The target is ribonuclease VapC from Cyanophyceae.

Target sequence: MTYLLDSNVCIRLINNSSRAVTTRLAAQQPEDIYVSTITQLELYYGAYRSAQHSRNLEILQRFFSQFTIISLEPETARVAGRIRAELAAIGKPIGPNDLQIAAIAVANNLILVTHNVREFNRVNGLLLEDWDQEEA

Starting nanobody, numbered sequentially along the chain: QVQLQESGGGLVQPGGSLRLSCAASGSTFDFPLTGWYRQVPGKERELVATIDSDDDAKFADSARGRFTISRGNAKNTVYLQMNNLKPEDTAVYYCWSYGKDPDGFFTWGQGTQVTVSS

Computed backbone of the complex, before any changes:
């Protein structure tokens, strides 16, 4: 099983604020875990806004080094355009960063790990898991 | 930087016991969450047990009642006591730890083989 982590899941891991998420990830092989450059953008933005940006940048660089980084490729952009048009047609748009994350997951057959199931459930062809459920 | 080394695996008869140890190297290391998983080749990994920094232990259904997990006094060692072992417990057992440096690092051990057969 190959997974793409959303930004909030990454934050929970960094802060160790969810035992369920951390425990579930620990049972995965590192090469099966992906983080998008969109998530990197969001978390680096947060780090540069903080009072401790040098420390927070170092934390992020170490965190990201454990996983495979994946970008929105040209063919993935076509998938993102389709998803955006489909959601617009039903009057339920998704945020532009979430759109790109969803498109990466769909185009690359990754299961998106997110707690924001209500937003992402609207995306056709997207497999979701919510790891915030309690497990051993 | 930090490395985990499992020990205590081996061959045991059904009904027997083994104690697995997971030792961490590093003088400034502190793990708020540690645990064990096991894997049989060709099968999915199975979480076995976890223990947090408050010594709160959780177990998979397959382990509950037979296994216990504990920390050593120095808090750089974790033990998995496995009692009443069954052939289906045969697997490679891996320890893992998460945290210390608030950058969210995972550290996995290299595994120790447990074989339960007559």
């Amino acid at each position: 099983m190959t997974y793409l982590l959303d930004s909030n899941v990454c934050i929970r891991l960094i802060n160790n604020s969810s035992r369920a998420v951390t425990t579930r990830l620990a049972a995965q092989q590192p090469e099966d875990i992906y983080v998008s450059t969109i998530t990197q953008l969001e978390l680096y933005y947060g780090a540069y806004r903080s009072a401790q940006h040098s420390r927070n940048l170092e934390i992020l660089q170490r965190f990201f080094s454990q996983f495979t980084i994946i970008s929105l490729e040209p063919e993935t952009a076509r998938v993102a355009g389709r998803i955006r048009a489909e959601l617009a047609a039903i009057g339920k748009p998704i945020g532009p960063n979430d759109l790109q994350i969803a498109a990466i997951a769909v185009a690359n057959n990754l299961i998106l790990v997110t707690h924001n199931v209500r937003e992402f459930n609207r995306v056709n062809g997207l497999l979701l898991e919510d790891w915030d459920q309690e497990e051993a | 930087q930090v490395q985990l080394q499992e020990s205590g695996g081996g061959l045991v008869q059904p009904g027997g016991s083994l104690r697995l140890s997971c030792a961490a190297s590093g003088s400034t290391f502190d793990f708020p969450l540690t645990g064990w998983y096991r894997q049989v080749p060709g099968k999915e990994r199975e979480l076995v047990a976890t223990i947090d920094s408050d010594d709160d232990a959780k177990f998979a259904d397959s382990a509950r009642g037979r296994f216990t997990i504990s920390r050593g006094n120095a808090k750089n060692t974790v033990y998995l006591q496995m009692n009443n072992l069954k052939p289906e417990d045969t697997a490679v057992y891996y320890c893992w730890s998460y945290g210390k440096d608030p950058d969210g690092f995972f550290t996995w051990g290299q595994g120790t083989q447990v074989t339960v057969s007559s």

Every structure and binding outcome here is a prediction drawn from a modeled interface, not a measurement.

## Mutant 1: positions 51 and 96

Swapping the binder's I to D at position 51 and W to F at position 96 is predicted to impair binding severely, so the starting design remains the parent sequence. Binder I51 only grazes target R19, while W96 in CDR3 rests against T23 and A26 of a target helix. The mutant cannot be placed reliably, so contacts cannot identify the costly swap.

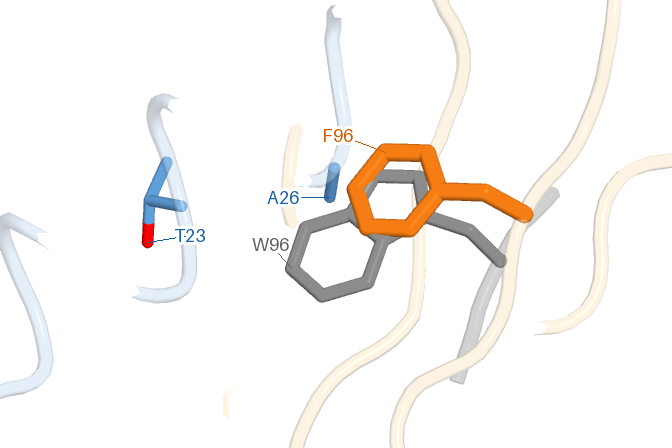
W to F at position 96 beside target T23 and A26, with the old side chain gray, the new orange and the target blue. Throughout, dashed lines are the polar contacts of just the one model drawn; the text goes by what most predictions agree on, which may be fewer bonds.

## Mutant 2: positions 101 to 103

Changing D to E at position 101, P to G at position 102 and D to S at position 103 leaves the ranking essentially unchanged, and the parent sequence stands. G102 gains a backbone hydrogen bond with target I14. This may offset the lost salt bridges from D103 to target R62 and from K58 to target E134.

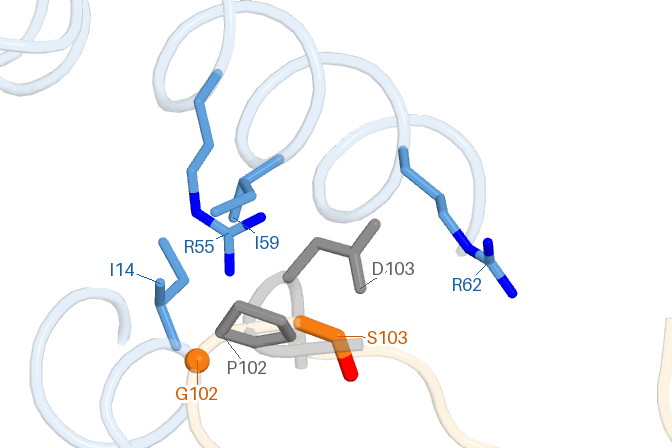
D to S at position 103 and P to G at position 102, near target I14, I59 and R62.

## Mutant 3: positions 58, 98 and 106

The swaps K to E at position 58, Y to W at position 98 and F to N at position 106 rank far lower and are dropped. E58 pairs with target R19 and W98 covers more surface, but the binder shifts. N106 gives up phenylalanine's packing against target L13, T22, L25 and A26, a largely nonpolar patch that probably suits a small amide poorly.

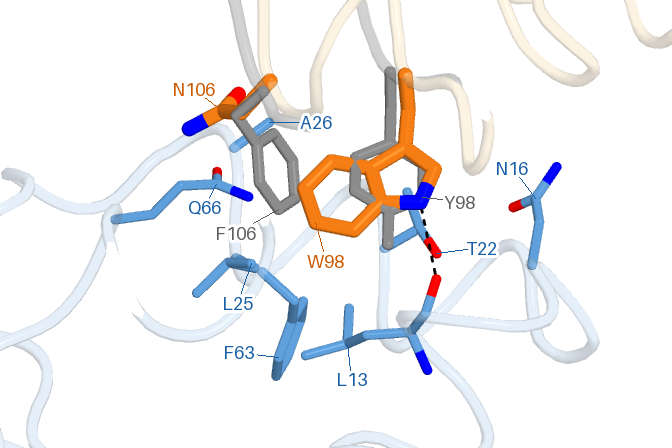
Y to W at position 98 and F to N at position 106, near target L13, T22, L25 and A26.

## Mutant 4: positions 98 and 105

Changing Y to I at position 98 and F to N at position 105 is expected to reduce affinity sharply. In the parent sequence, which stays, Y98 hydrogen-bonds to the backbone of target L13, and F105 lies against target R62, F63 and Q66. Removing both rings may explain why no dependable complex emerges.

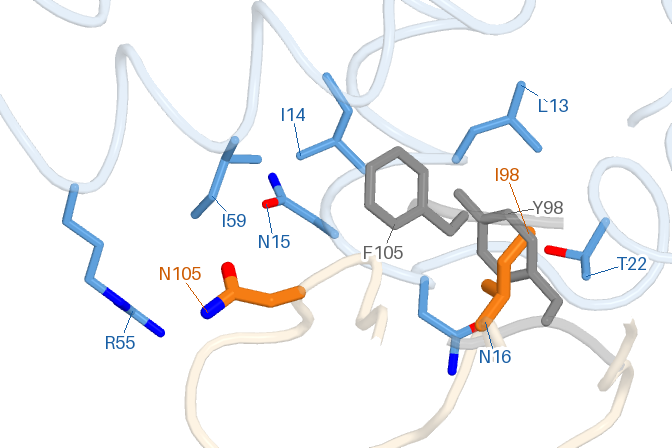
Y to I at position 98 and F to N at position 105, near target L13, N16 and R62.

## Mutant 5: positions 58, 105 and 106

The mutant with K to W at position 58 and F to Y at positions 105 and 106 is strongly disfavored by the calculation and set aside. Its binding mode is uncertain. Tryptophan cannot keep lysine's salt bridge to target E134, and the added hydroxyls may be costly to bury near target L25 and F63.

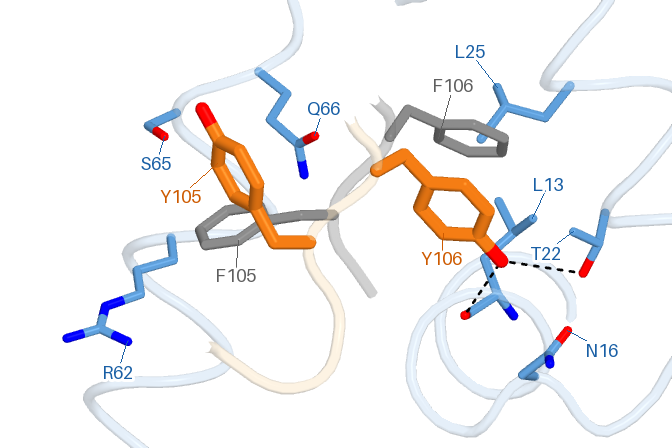
F to Y at positions 105 and 106, near target L13, L25, R62 and Q66.

## Mutant 6: positions 33, 58 and 98

With L to Q at position 33, K to E at position 58 and Y to Q at position 98, the design ranks far worse and is discarded. Binder L33 and Y98 both cover target T22 in the parent sequence. Flexible, polar glutamines may replace that packing poorly, though there is no trustworthy pose to check.

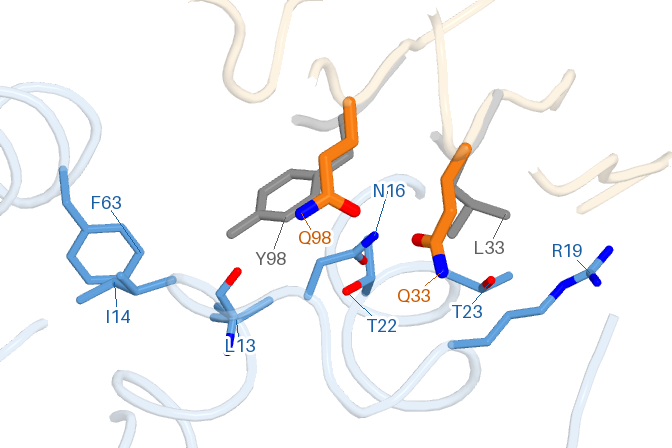
Y to Q at position 98 and L to Q at position 33, overlaid on the parent's pose near target L13, R19 and T22.

## Mutant 7: positions 32, 34 and 103

Swapping P to Q at position 32, T to S at position 34 and D to L at position 103 is predicted to improve binding, and this becomes the parent sequence. The contacts do not explain the gain. Position 32 still only brushes target N16, and neither S34 nor L103 holds a steady contact. The former salt bridge from D103 to target R62 appears dispensable.

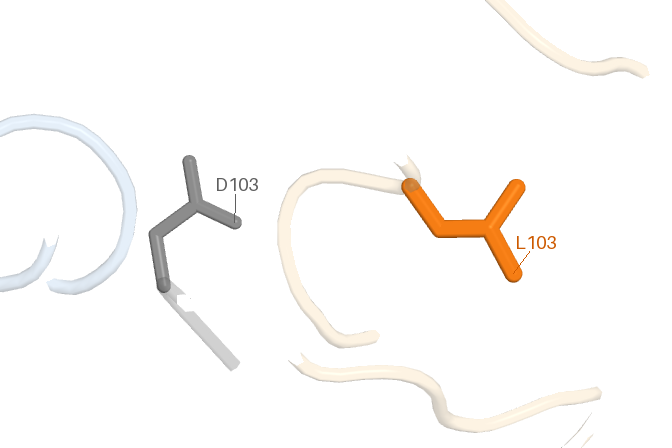
D to L at position 103, with the old binder overlaid on the new pose and no target residue near enough to draw.

## Mutant 8: positions 33, 98 and 101

Changing L to E at position 33, Y to E at position 98 and D to N at position 101 is expected to reduce affinity greatly, and none is kept. No reliable pose results. The glutamates plausibly put charge where uncharged side chains covered target T22, and asparagine cannot retain D101's salt bridge to target R55.

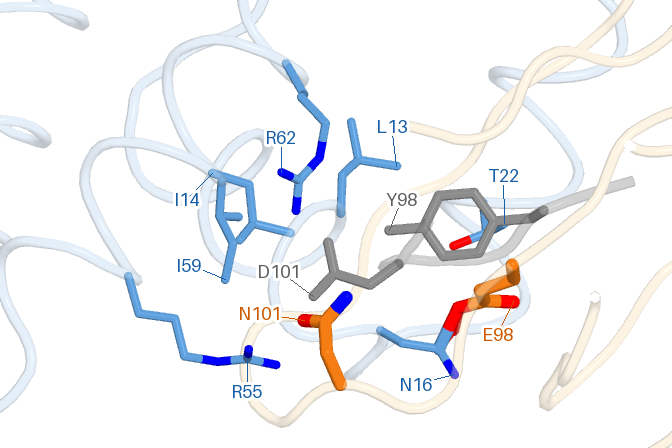
Y to E at position 98 and D to N at position 101, near target L13, T22 and R55.

## Mutant 9: positions 33, 50 and 56

The combination of L to P at position 33, T to I at position 50 and D to N at position 56 ranks far lower and is dropped. All three original residues engage target R19: L33 by packing, T50 by hydrogen bonds and D56 by a salt bridge. The mutant's placement is unresolved, but losing the hydroxyl and negative charge probably undermines recognition of this arginine.

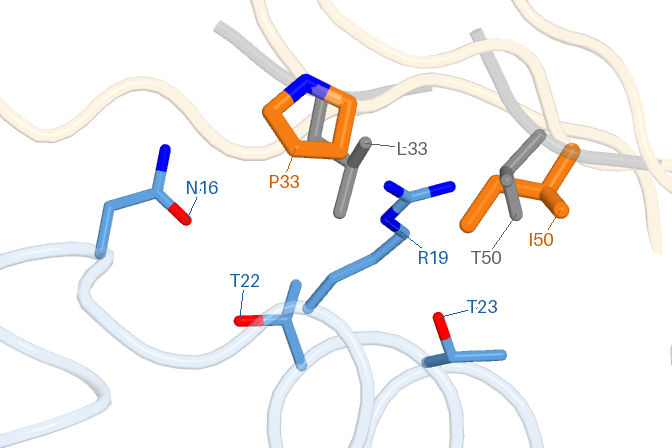
T to I at position 50 and L to P at position 33, near target R19, T22 and T23.

## Mutant 10: positions 100, 102 and 104

Changing K to R at position 100, P to S at position 102 and G to Q at position 104 is expected to enhance affinity, and all three enter the parent sequence. R100 trades lysine's packing for a hydrogen bond to the backbone of target I14, while the other two positions keep their contacts. Neighbors may contribute, since Y98 also bonds to that backbone and L103 now reaches target E58.

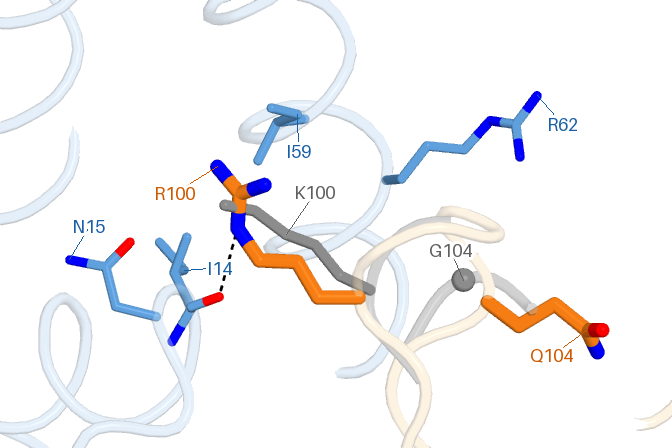
K to R at position 100 and G to Q at position 104, near target I14, I59 and R62.

## Mutant 11: positions 50, 57 and 103

The swaps T to H at position 50, A to Y at position 57 and L to K at position 103 are disfavored by the calculation and not retained. Target R19 loses its hydrogen bonds to binder position 50 and its salt bridge to binder D56. K103 also gives up leucine's packing against target E58, I59 and R62. Either loss could account for the decline.

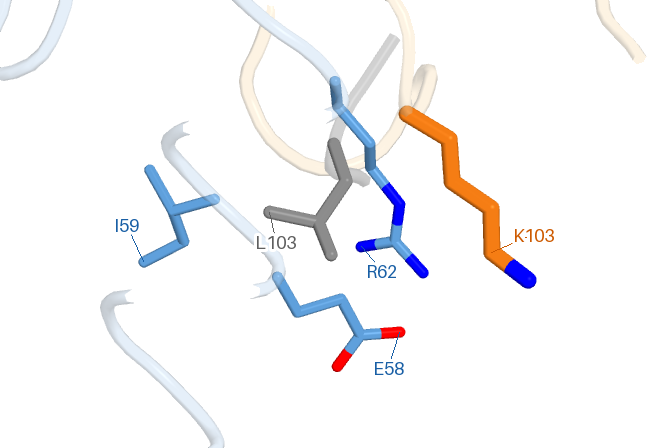
L to K at position 103, near target E58, I59 and R62.

## Mutant 12: positions 98, 100 and 103

Swapping Y to G at position 98, R to K at position 100 and L to I at position 103 is predicted to impair binding greatly, leaving the parent sequence unchanged. Positions 98 and 100 lose their steady contacts, including hydrogen bonds to the target backbone, and the binder shifts. I103 settles against target I59 and F63, apparently without compensating.

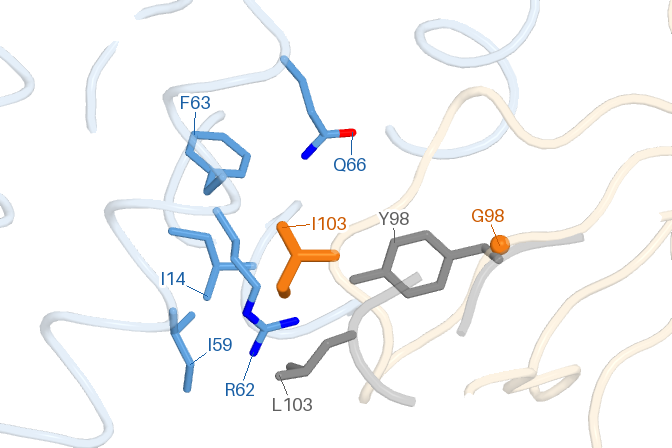
L to I at position 103 and Y to G at position 98, near target I14, I59 and F63, with the old binder overlaid on the new pose.

## Mutant 13: positions 57, 100 and 106

With A to Q at position 57, R to P at position 100 and F to L at position 106, the mutant ranks worse and is set aside. Proline cannot donate arginine's hydrogen bond to target I14. L106 still meets target L25 and A26 but no longer spans L13, T22 and F67, suggesting that size matters alongside hydrophobicity.

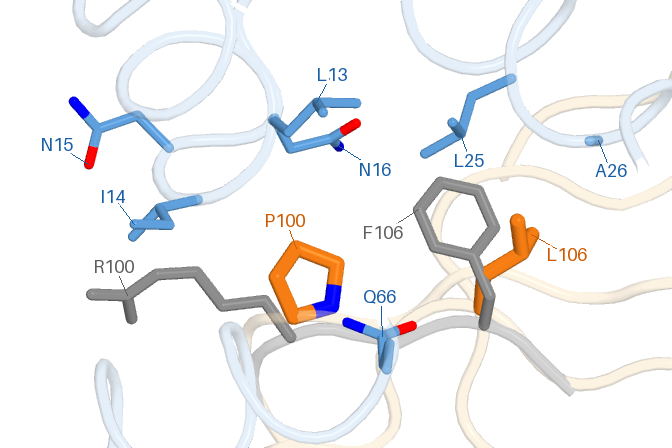
F to L at position 106 and R to P at position 100, near target I14, L25 and A26.

## Mutant 14: positions 58, 100 and 106

The swaps K to Y at position 58, R to Y at position 100 and F to L at position 106 are strongly disfavored by the calculation and dropped. L106 again covers less surface, Y100 finds no steady partner, and Y58 leaves target R19 to lie against E135 and A136. The fall exceeds that of mutant 13, so the shared leucine is unlikely to be the whole cause.

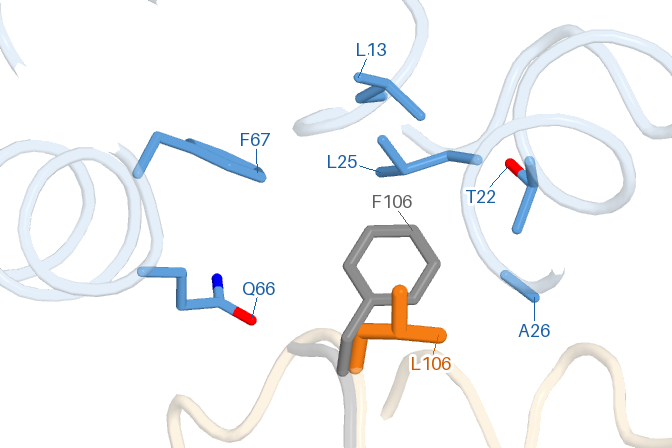
F to L at position 106, near target L13, L25, A26 and F67.

## Mutant 15: positions 99 and 101

Changing G to S at position 99 and D to E at position 101 ranks higher, giving a new parent sequence. S99 has no steady target contact, while E101 gains a backbone-mediated hydrogen bond with target R62. The benefit may be partly indirect: binder Y37 now bonds to target T23 and W96 reaches target T22, although binder R45 and L47 lose contacts.

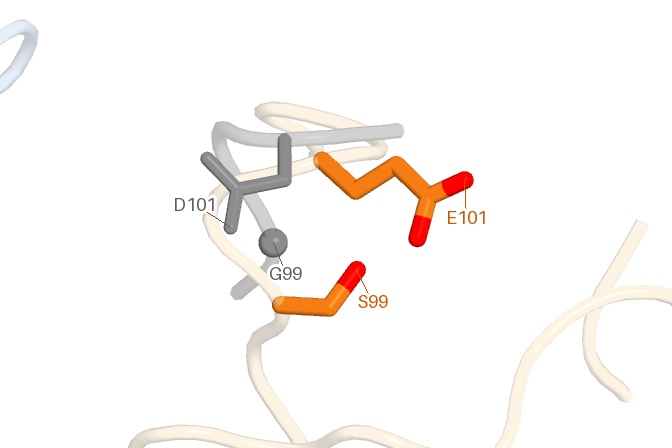
D to E at position 101 and G to S at position 99, with no target residue near enough to draw.

## Mutant 16: positions 30, 103 and 104

Swapping D to G at position 30, L to D at position 103 and Q to S at position 104 is expected to reduce affinity, so the parent sequence stays. By now L103 nestles against target I14 and F63, whereas aspartate only skims target R62. The other two positions make little or no contact, which points to lost nonpolar packing as the likeliest cause.

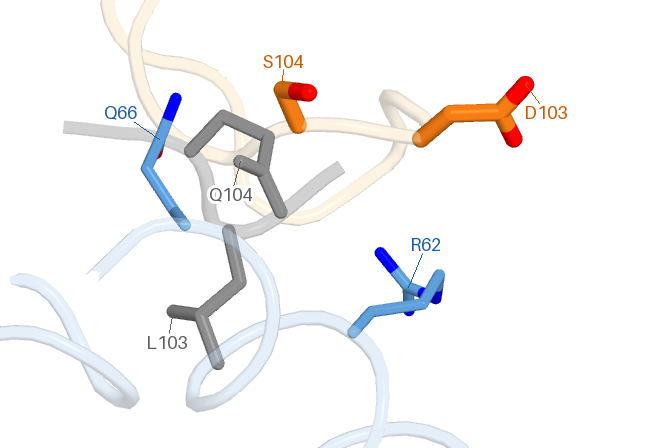
L to D at position 103 and Q to S at position 104, near target R62 and Q66, with the old binder overlaid on the new pose.

## Mutant 17: positions 58, 101 and 104

The mutant with K to E at position 58, E to D at position 101 and Q to P at position 104 ranks far worse and is discarded. E58 forms a salt bridge with target R19 but forfeits lysine's with target E134. D101 loses the hydrogen bond to target R62, proline may constrain CDR3, and the binder shifts.

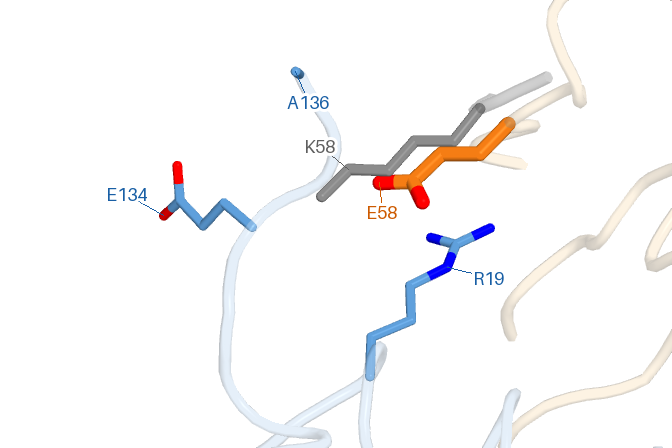
K to E at position 58, near target R19, E134 and A136.

## Mutant 18: positions 57 and 105

Changing A to G at position 57 and F to L at position 105 is predicted to impair binding substantially, and neither is kept. Position 57 remains marginal to the interface. F105 spans target L13, T22, L25 and F63, of which leucine retains only F63, so losing the ring is the probable cause.

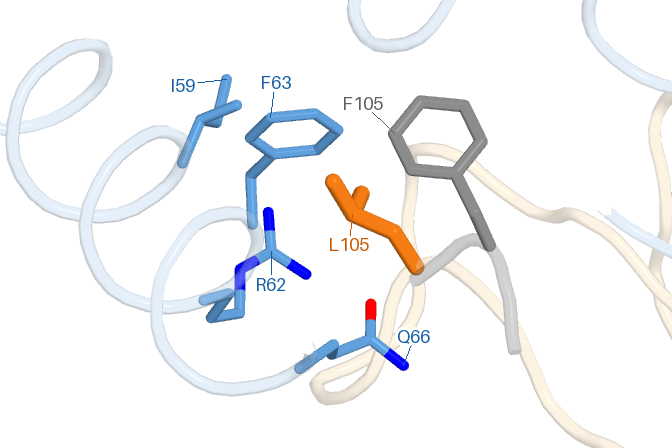
F to L at position 105, near target R62, F63 and Q66, with the old binder overlaid on the new pose.

## What the predictions favor

Mutant 15, which also carries the swaps of mutants 7 and 10, is the best design and ranks far higher than the start, with a confidently modeled interface.

Final sequence: QVQLQESGGGLVQPGGSLRLSCAASGSTFDFQLSGWYRQVPGKERELVATIDSDDDAKFADSARGRFTISRGNAKNTVYLQMNNLKPEDTAVYYCWSYSRESLQFFTWGQGTQVTVSS

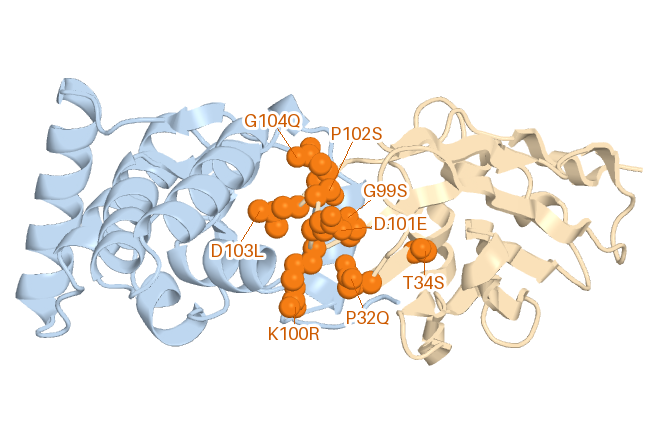
The final complex, with the target pale blue, the binder pale orange and side chains that differ from the start as orange spheres.

The predictions favor an aromatic CDR3 over the target's helical surface around L13, T22, L25, A26 and F63. Binder W96, Y98, F105 and F106 supply the rings, and L103 adds nonpolar packing. Every mutant that alters one of these rings ranks lower, although none isolates a single swap. Nearby, the favored design uses long polar side chains, R100 and E101, at positions that hydrogen-bond with target N15 and R62.

The other anchor is target R19, held by binder L33, the small hydroxyl-bearing T50 and the acidic D52 and D56. Lysine remains preferred at binder position 58 despite the neighboring positive charge, perhaps because it can reach target E134 and A136. The calculations argue against shrinking the CDR3 rings or making them more polar, placing charge at position 103, and disturbing the polar contacts around target R19.